# Side-chain replacements in a minibinder against a Virgibacillus YolD-like protein

The target is a YolD-like protein from Virgibacillus, possibly a single domain of it: MVQDRGNIKWSSMMLPEHAELLKTMWAEDKKEARPLLDEQEKERLNEVIGLYYKNQKIITVSVYHNDTISNYSGVIKKIDEINQKILLHNGEKYSICLMDIVDAR

The starting binder has 72 residues: SPIIMNFRQLARKSEKYIPKVSPRNAREFRRILEMHRRLSRRAKSKRAKFIVERMAFMLLLRVVKQAQRENQ

The two are predicted to dock like this:
């Protein structure tokens, strides 16, 4: 059973498959020092991404994955808002999950 | 409309379509909303709140992707 970190008893509030995902996410969070973006930072990222997409300008995004931040530069050719991905093109095509973007300029 | 969405924004954008794709999607959508509501009320620390939001978002995104595959 996943123990509550803040007085929540996870096991009594969810299906077993959701409890297992939660256990995995707790363990991954300890291994991965993922930057936590507040809502103001997310709003800033939304503005930058939207502007650069509208203007078809080259953007650089910082992507957090497996304890590593990698930078990708290119023009945003597609934004899939429902699947939360962008298609970035710079000679090659990169499909980048929006939830993994921690900076954009 | 935001490009990077939080859980509530994704749920709001999805609610007109995803539950109507199939009874299974409707059940899963409701379960995720209820789980998010219950856990969010009880999460007190910043870390707990973040994990609840992230888990609920990932589960919802799975339902969104499944609904799109069923609709193709």
């Amino acid at each position: 059973m996943v123990q509550d970190r803040g007085n929540i008893k996870w096991s009594s509030m969810m299906l077993p498959e959701h409890a297992e995902l939660l256990k995995t996410m707790w363990a991954e969070d300890k291994k991965e020092a993922r930057p936590l973006l507040d809502e103001q930072e997310k709003e800033r990222l939304n503005e930058v991404i939207g502007l650069y997409y509208k203007n078809q300008k080259i953007i650089t995004v910082s992507v957090y994955h497996n304890d590593t931040i990698s930078n990708y530069s290119g023009v945003i050719k597609k934004i899939d808002e429902i699947n939360q991905k962008i298609l970035l093109h710079n000679g090659e095509k990169y499909s980048i999950c929006l939830m993994d973007i921690v900076d954009a300029r | 409309s935001p490009i990077i969405m939080n859980f509530r924004q994704l749920a709001r954008k999805s609610e007109k379509y995803i539950p109507k794709v199939s009874p299974r999607n409707a059940r899963e959508f409701r379960r995720i909303l209820e789980m998010h509501r219950r856990l969010s009320r009880r999460a007190k620390s910043k870390r707990a709140k973040f994990i609840v939001e992230r888990m609920a978002f990932m589960l919802l995104l799975r339902v969104v992707k499944q609904a799109q595959r069923e609709n193709q």

The binder starts out spanning two parts of the target. Its N-terminal loop lies against a hydrophobic patch formed by target L45, I49, I79 and L98, with backbone hydrogen bonds to target N46 and Q84. Its second and third helices cover a largely nonpolar stretch from target W10 to W26, and the third continues toward target N83 and M99.

Every contact and binding outcome here comes from computed structures, and none is measured. Each step modifies the parent sequence, meaning the best design so far, and all replacements are in the binder.

## 1. K44L

The modelled interaction gets stronger with K44L, and this variant becomes the parent sequence. The lysine, in the loop between helices 2 and 3, has no consistent partner, and the leucine only grazes target I8. Elsewhere, binder N6 gains a hydrogen bond to target E39, and binder R47 moves its packing from target W26 to L36. The benefit may therefore be indirect.

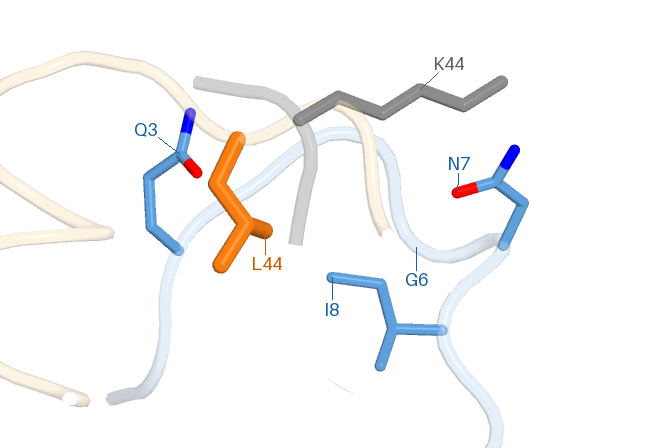
K44L near target Q3, G6, N7 and I8, with the old side chain in gray, the new one in orange and target residues in blue. These views use one predicted model apiece and draw its polar contacts as dashes; the discussion ignores those that don't recur across predictions.

## 2. I3T/V52L

I3T/V52L makes the modelled interaction much weaker. In the parent sequence, binder I3 nestles against target I49, I79 and L98, while V52 in helix 3 only brushes target L22. The variant cannot be placed reliably, so its contacts are unknown. A smaller, polar threonine plausibly suits the hydrophobic patch poorly, but the larger leucine may also contribute.

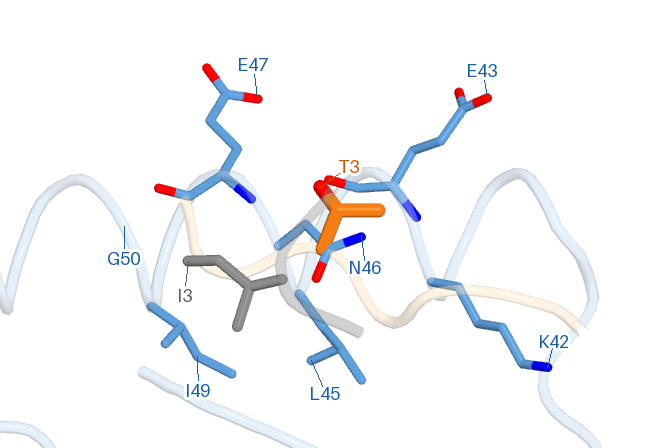
I3T overlaid on the parent's pose, with target residues including L45, N46 and I49.

## 3. N6F/S45A/I51P/Q68K

With N6F/S45A/I51P/Q68K, the modelled interface deteriorates sharply, leaving no dependable binding arrangement. Beforehand, binder N6 hydrogen-bonds to target E39, binder I51 rests on target M25, W26 and D29, and binder Q68 meets target I82. Binder S45 has no stable contact. Proline lacks a backbone NH and could distort helix 3, while phenylalanine cannot reproduce the asparagine's hydrogen bond. This step cannot separate those effects.

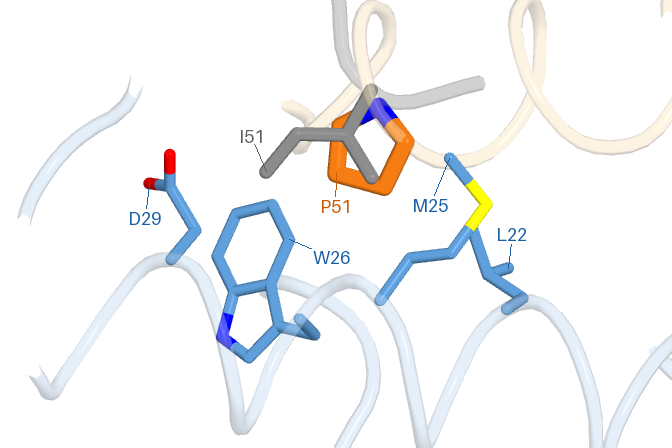
I51P superimposed on the parent's pose beside target L22, M25, W26 and D29.

## 4. N6H/E28T/F50Y/V52A

The modelled interaction is far weaker after N6H/E28T/F50Y/V52A. The parent's N6 bonds to target E39 and its F50 lies against target R34 and L36, while its E28 and V52 lightly touch target H18 and L22, respectively. The variant's placement is uncertain. Disturbing the hydrogen bond or adding a hydroxyl to the packed ring could each be costly.

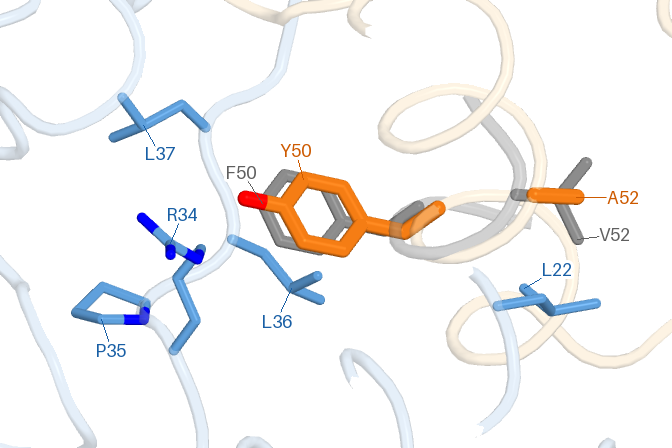
F50Y and V52A laid onto the parent's pose, with target residues including L22, R34 and L36.

## 5. R42K/A48E/L59R/L61I

R42K/A48E/L59R/L61I weakens the modelled interaction. In the parent sequence, binder R42 contacts target M13, binder A48 meets target W26, binder L59 lies on target H18 and L21, and binder L61 sits against target N83 and Q84. No trustworthy pose emerges for the variant. A reasonable suspicion is that the new charges at 48 and 59 are unwelcome where nonpolar side chains had packed.

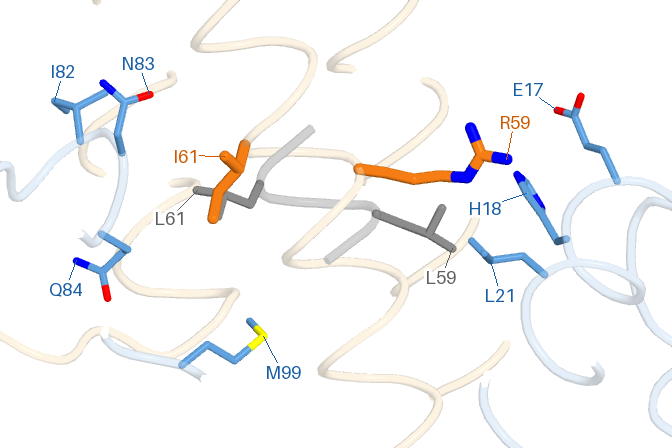
L59R and L61I with target residues including H18, L21, N83 and Q84.

## 6. I4S/R47Q

The pair I4S/R47Q causes a large deterioration of the modelled interface. The parent's I4 fits among target L45, N46, I49 and L98, and its R47 forms a salt bridge with target D29 while leaning on target L36. Serine offers little hydrophobic surface and glutamine has no charge, so both could hurt, although the variant's pose is too uncertain to check.

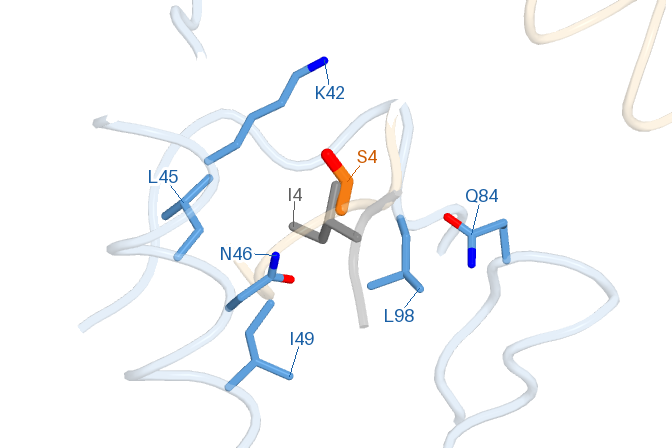
I4S overlaid on the parent's pose among target K42, L45, N46, I49, Q84 and L98.

## 7. N6Y

N6Y alone makes the modelled interaction much weaker, and the binder no longer has a well-defined position. The asparagine hydrogen-bonds to target E39 from the N-terminal loop. Phenylalanine and histidine here also belong to much poorer variants, in steps 3 and 4, which suggests that this spot needs a compact polar side chain and accommodates rings badly.

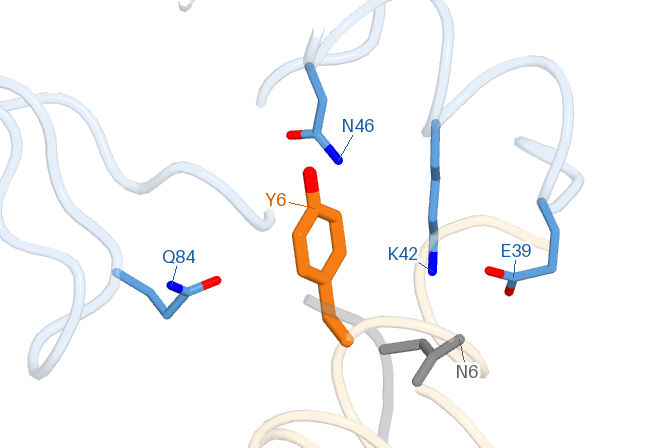
N6Y superimposed on the parent's pose near target E39, K42, N46 and Q84.

## 8. R31Q/Q68E

The modelled interface improves with R31Q/Q68E, and both replacements enter the parent sequence. Position 31 in helix 2 touches target L15 before and after, just as position 68 in helix 3 stays against target I82. The contacts do not explain the gain. Both changes reduce the binder's considerable positive charge, which may be relevant.

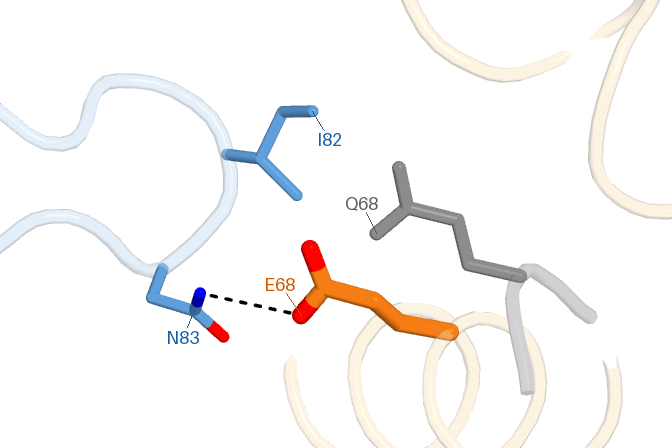
Q68E beside target I82 and N83.

## 9. K13L/Q31R/R38F/F57Q

K13L/Q31R/R38F/F57Q strengthens the modelled interaction and is carried forward, returning position 31 to arginine. In helix 1, L13 packs against target E81 where lysine had made a salt bridge. In helix 3, Q57 keeps the phenylalanine's neighbours, target Q84 and M99, and its amide may suit that partly polar surface. Neither R31 nor F38 of the binder holds a steady contact, whereas their predecessors touched target L15 and skimmed target S12 and M13, respectively.

The binder also shifts. Its M5, L10 and Y17 gain packing against target E81, Q84 and I82, respectively, while its I3 loses backbone hydrogen bonds and its I4 leaves target I49. No single replacement can take the credit.

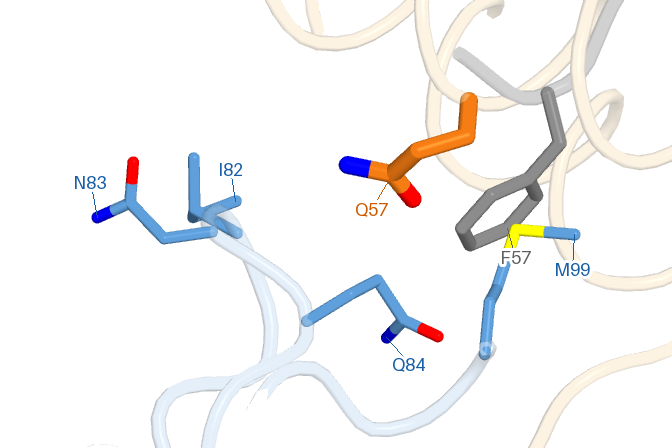
F57Q with target I82, N83, Q84 and M99.

## 10. E28D/R54M

After E28D/R54M, the modelled interface is far poorer, with no reliable pose. The parent's E28 rests on target W10. Its R54 lies along target M25 and M99 and forms a salt bridge with target D100, despite sitting near the like-charged target R34. Methionine would remove that repulsion but also the salt bridge, and the shorter aspartate might not reach the tryptophan.

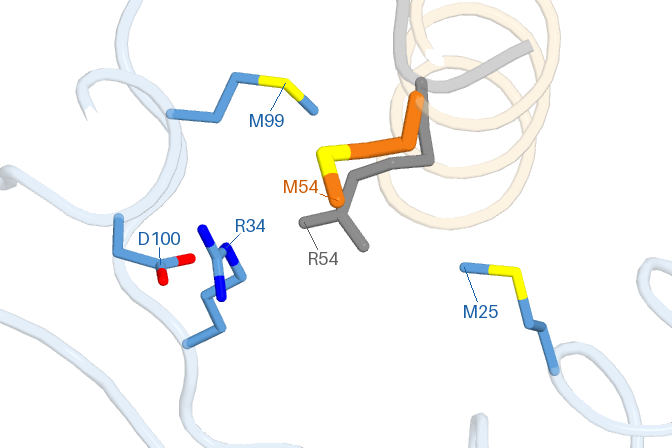
R54M among target M25, R34, M99 and D100.

## 11. R31N/R47N/L60I/L61M

The modelled interaction gets weaker with R31N/R47N/L60I/L61M. Binder position 47 trades packing on target D29 for glancing contacts with target M25, E28 and L36, and neighbouring binder K46 loses its hydrogen bond to the target L36 backbone. Binder N31 and I60 make only faint contacts, while binder M61 settles against target N83. The losses near the start of helix 3 may outweigh that added packing.

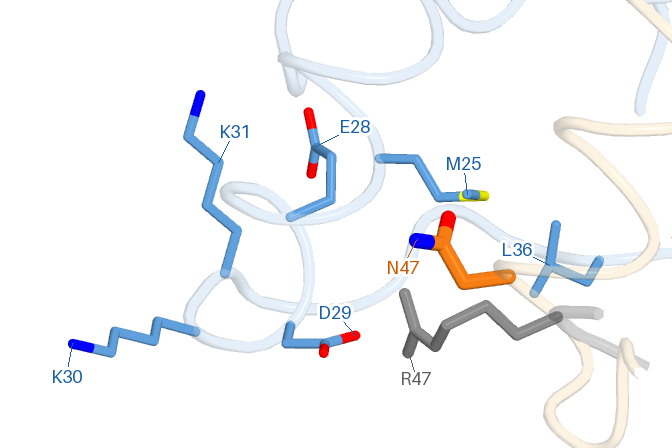
R47N with target residues including M25, E28, D29 and L36.

## 12. N25D/R47S

N25D/R47S leaves the modelled interaction much weaker. Position 25 in helix 2 has no lasting contact in either form. Binder S47 barely reaches target D29 and L36, and binder K46 again loses its hydrogen bond. New backbone bonds from binder I3 and M5 to target Q84 do not compensate. Shortening R47 is the more visible suspect, though the added negative charge at 25 could matter.

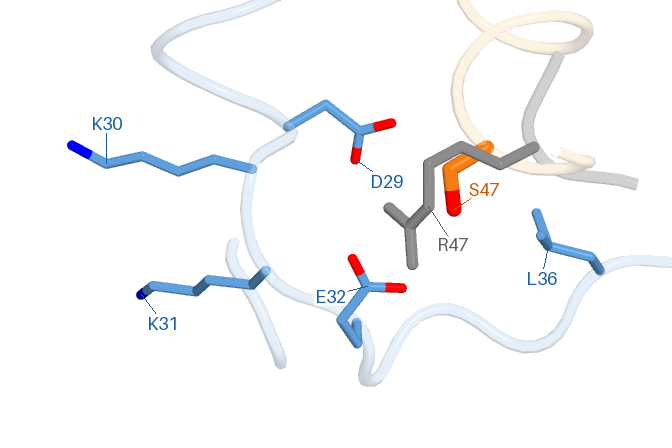
R47S near target D29, K30, K31, E32 and L36.

## 13. L61K

With L61K, the modelled interface improves, giving a new parent sequence. The leucine in helix 3 only skims target I82 and N83, whereas lysine lies properly against N83. A long side chain with a polar tip plausibly suits this polar loop residue. Binder L13 also gains target I82, and binder I3 and M5 form backbone hydrogen bonds to target Q84. Those same bonds appear in step 12, so they are not sufficient by themselves.

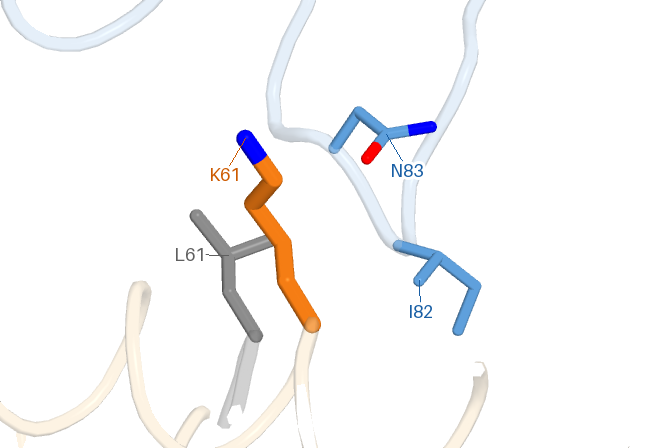
L61K beside target I82 and N83.

## 14. R47Q

R47Q on its own makes the modelled interface deteriorate severely. The arginine in this parent packs against target T24 and hydrogen-bonds to its backbone, while glutamine lies against target D29 and L36. Helix 3 gains some packing on target L22 and M25, but hydrogen bonds from binder M55 to target H18 and from binder Q57 to target I82 disappear.

Every variant lacking R47 has fared worse than its parent. Because the arginine's partner varies between models, its reach and charge probably matter more than any one pairing.

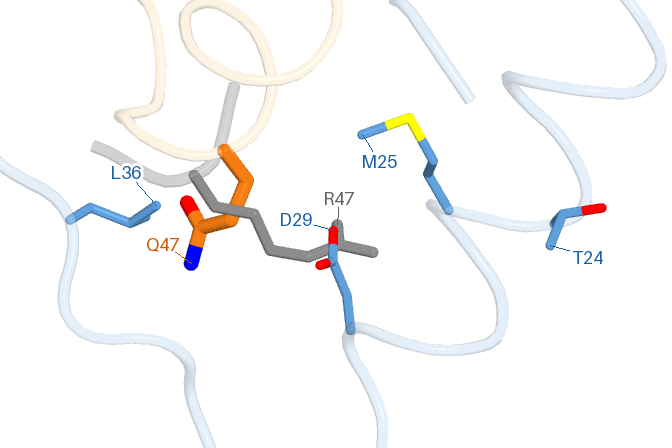
R47Q with target T24, M25, D29 and L36.

## 15. L13Y/L60W

The modelled interaction becomes far weaker with L13Y/L60W. Both parent leucines rest on target I82, with L13 also touching target E81. Binder Y13 has no steady partner, although binder W60 hydrogen-bonds to the target E81 backbone. The pose moves, and binder I4 loses target K42 and L45. The aromatic side chains may be too bulky for the original fit around this target loop.

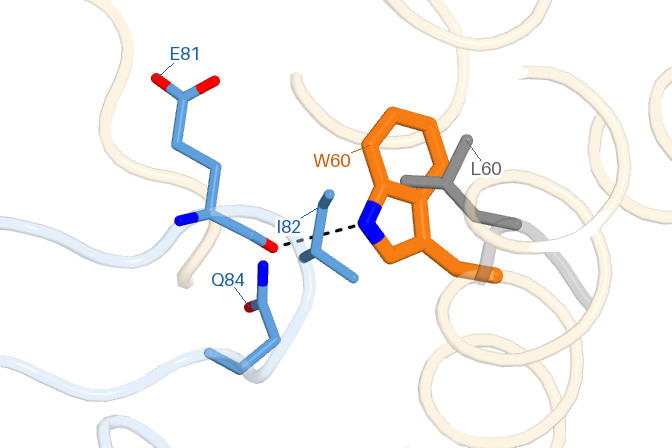
L60W near target E81, I82 and Q84.

## 16. I51Q

A weaker modelled interaction follows I51Q. The isoleucine in helix 3 packs against target L21, T24 and M25. Of these, glutamine keeps only M25, and it adds a hydrogen bond to target D29. Binder R47 meanwhile loses its bond to the target T24 backbone. The new polar contact apparently cannot repay the loss of branched hydrophobic packing.

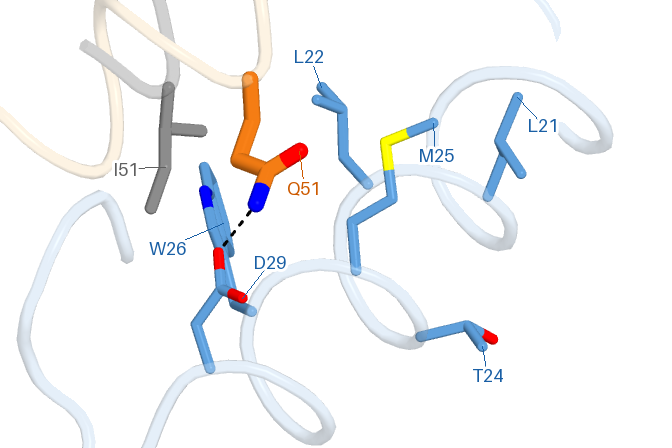
I51Q with target residues including L21, T24, M25 and D29.

## 17. L13H

L13H weakens the modelled interaction greatly. Histidine keeps the contact with target I82 but gives up target E81, and the binder shifts, losing the packing of its M5 on target Q84 and its N6 on target E39. Together with step 15, this suggests that leucine fits here better than a flat, more polar ring.

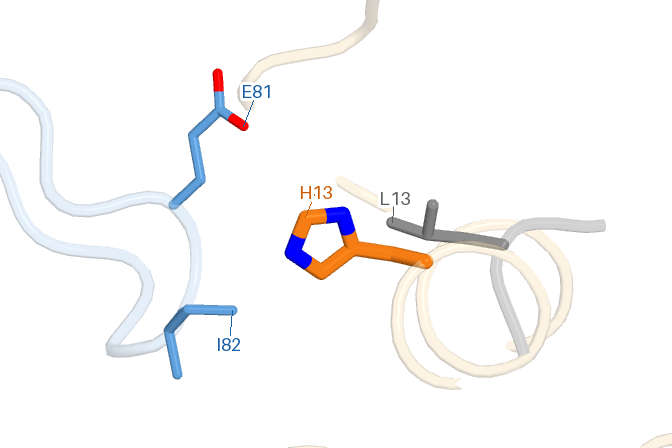
L13H beside target E81 and I82.

## 18. Y17F/I51E

The modelled interface deteriorates sharply under Y17F/I51E. The parent's Y17 in helix 1 touches target I82, whereas F17 finds no consistent contact. Binder E51 retains only target M25, the pose shifts, and binder R47 leaves target T24. A charge at 51 probably suits the nonpolar surface badly, in line with step 16, but removing the tyrosine hydroxyl may add to the damage.

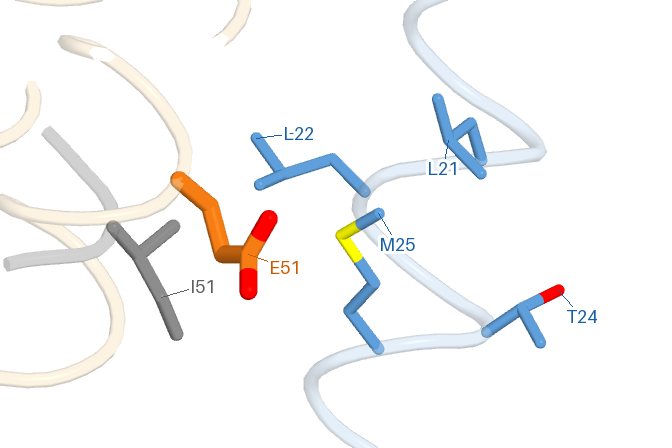
I51E among target L21, L22, T24 and M25.

## 19. L39N/L44V

The modelled interaction is essentially unchanged by L39N/L44V, so the parent sequence stays. Position 39 in helix 2 exchanges target W26 for packing on target I8 and a hydrogen bond to the target K9 backbone. Binder V44, unlike the leucine, engages target M1, V2 and D4. Losses elsewhere, including the bond from binder R47 to target T24, may offset these additions.

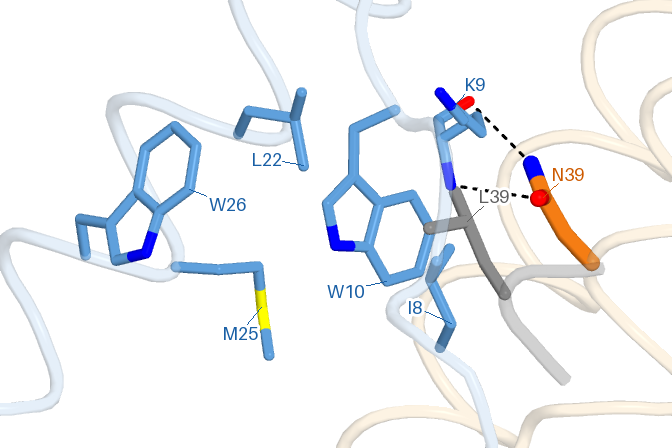
L39N with target residues including I8, K9, W10 and W26.

## The resulting design

The best design overall is the one from step 13: SPIIMNFRQLARLSEKYIPKVSPRNAREFRRILEMHRFLSRRALSKRAKFIVERMAQMLLKRVVKQAERENQ

It carries K13L/R38F/K44L/F57Q/L61K/Q68E relative to the start. Its modelled interaction is much stronger than the starting binder's, and its interface is predicted with confidence.

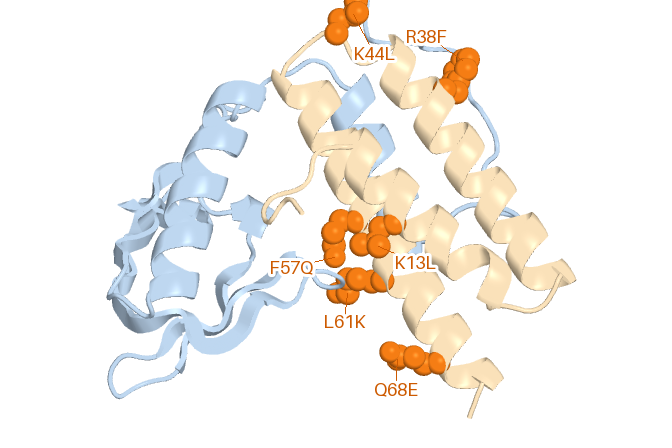
The whole final complex, with the target in pale blue, the binder in pale orange and side chains that differ from the start as orange spheres.

## What this target wants from a binder

In the N-terminal loop, the predictions favor hydrophobic I3 and I4 against the target patch of L45, I49, I79 and L98, with the binder backbone hydrogen-bonding to target N46 and Q84. Those isoleucines are only changed in combinations, so the evidence is more direct for a compact polar N6 facing target E39.

Along helix 3, they favor a long, positive R47 and a branched hydrophobic I51 near target T24 and M25, with binder M55 and M58 covering target H18 and L21. Around the target's E81 to Q84 stretch, they favor leucine at binder position 13 and lysine at 61. Binder Y17, Q57 and L60 also contact that stretch, and binder R54 meets target M99, but their individual contributions are not isolated.

The models argue against rings at binder positions 6 and 13, shorter neutral residues at 47, and polar residues or proline at 51. An extra hydrogen bond is not expected to help if it displaces the packing already in place.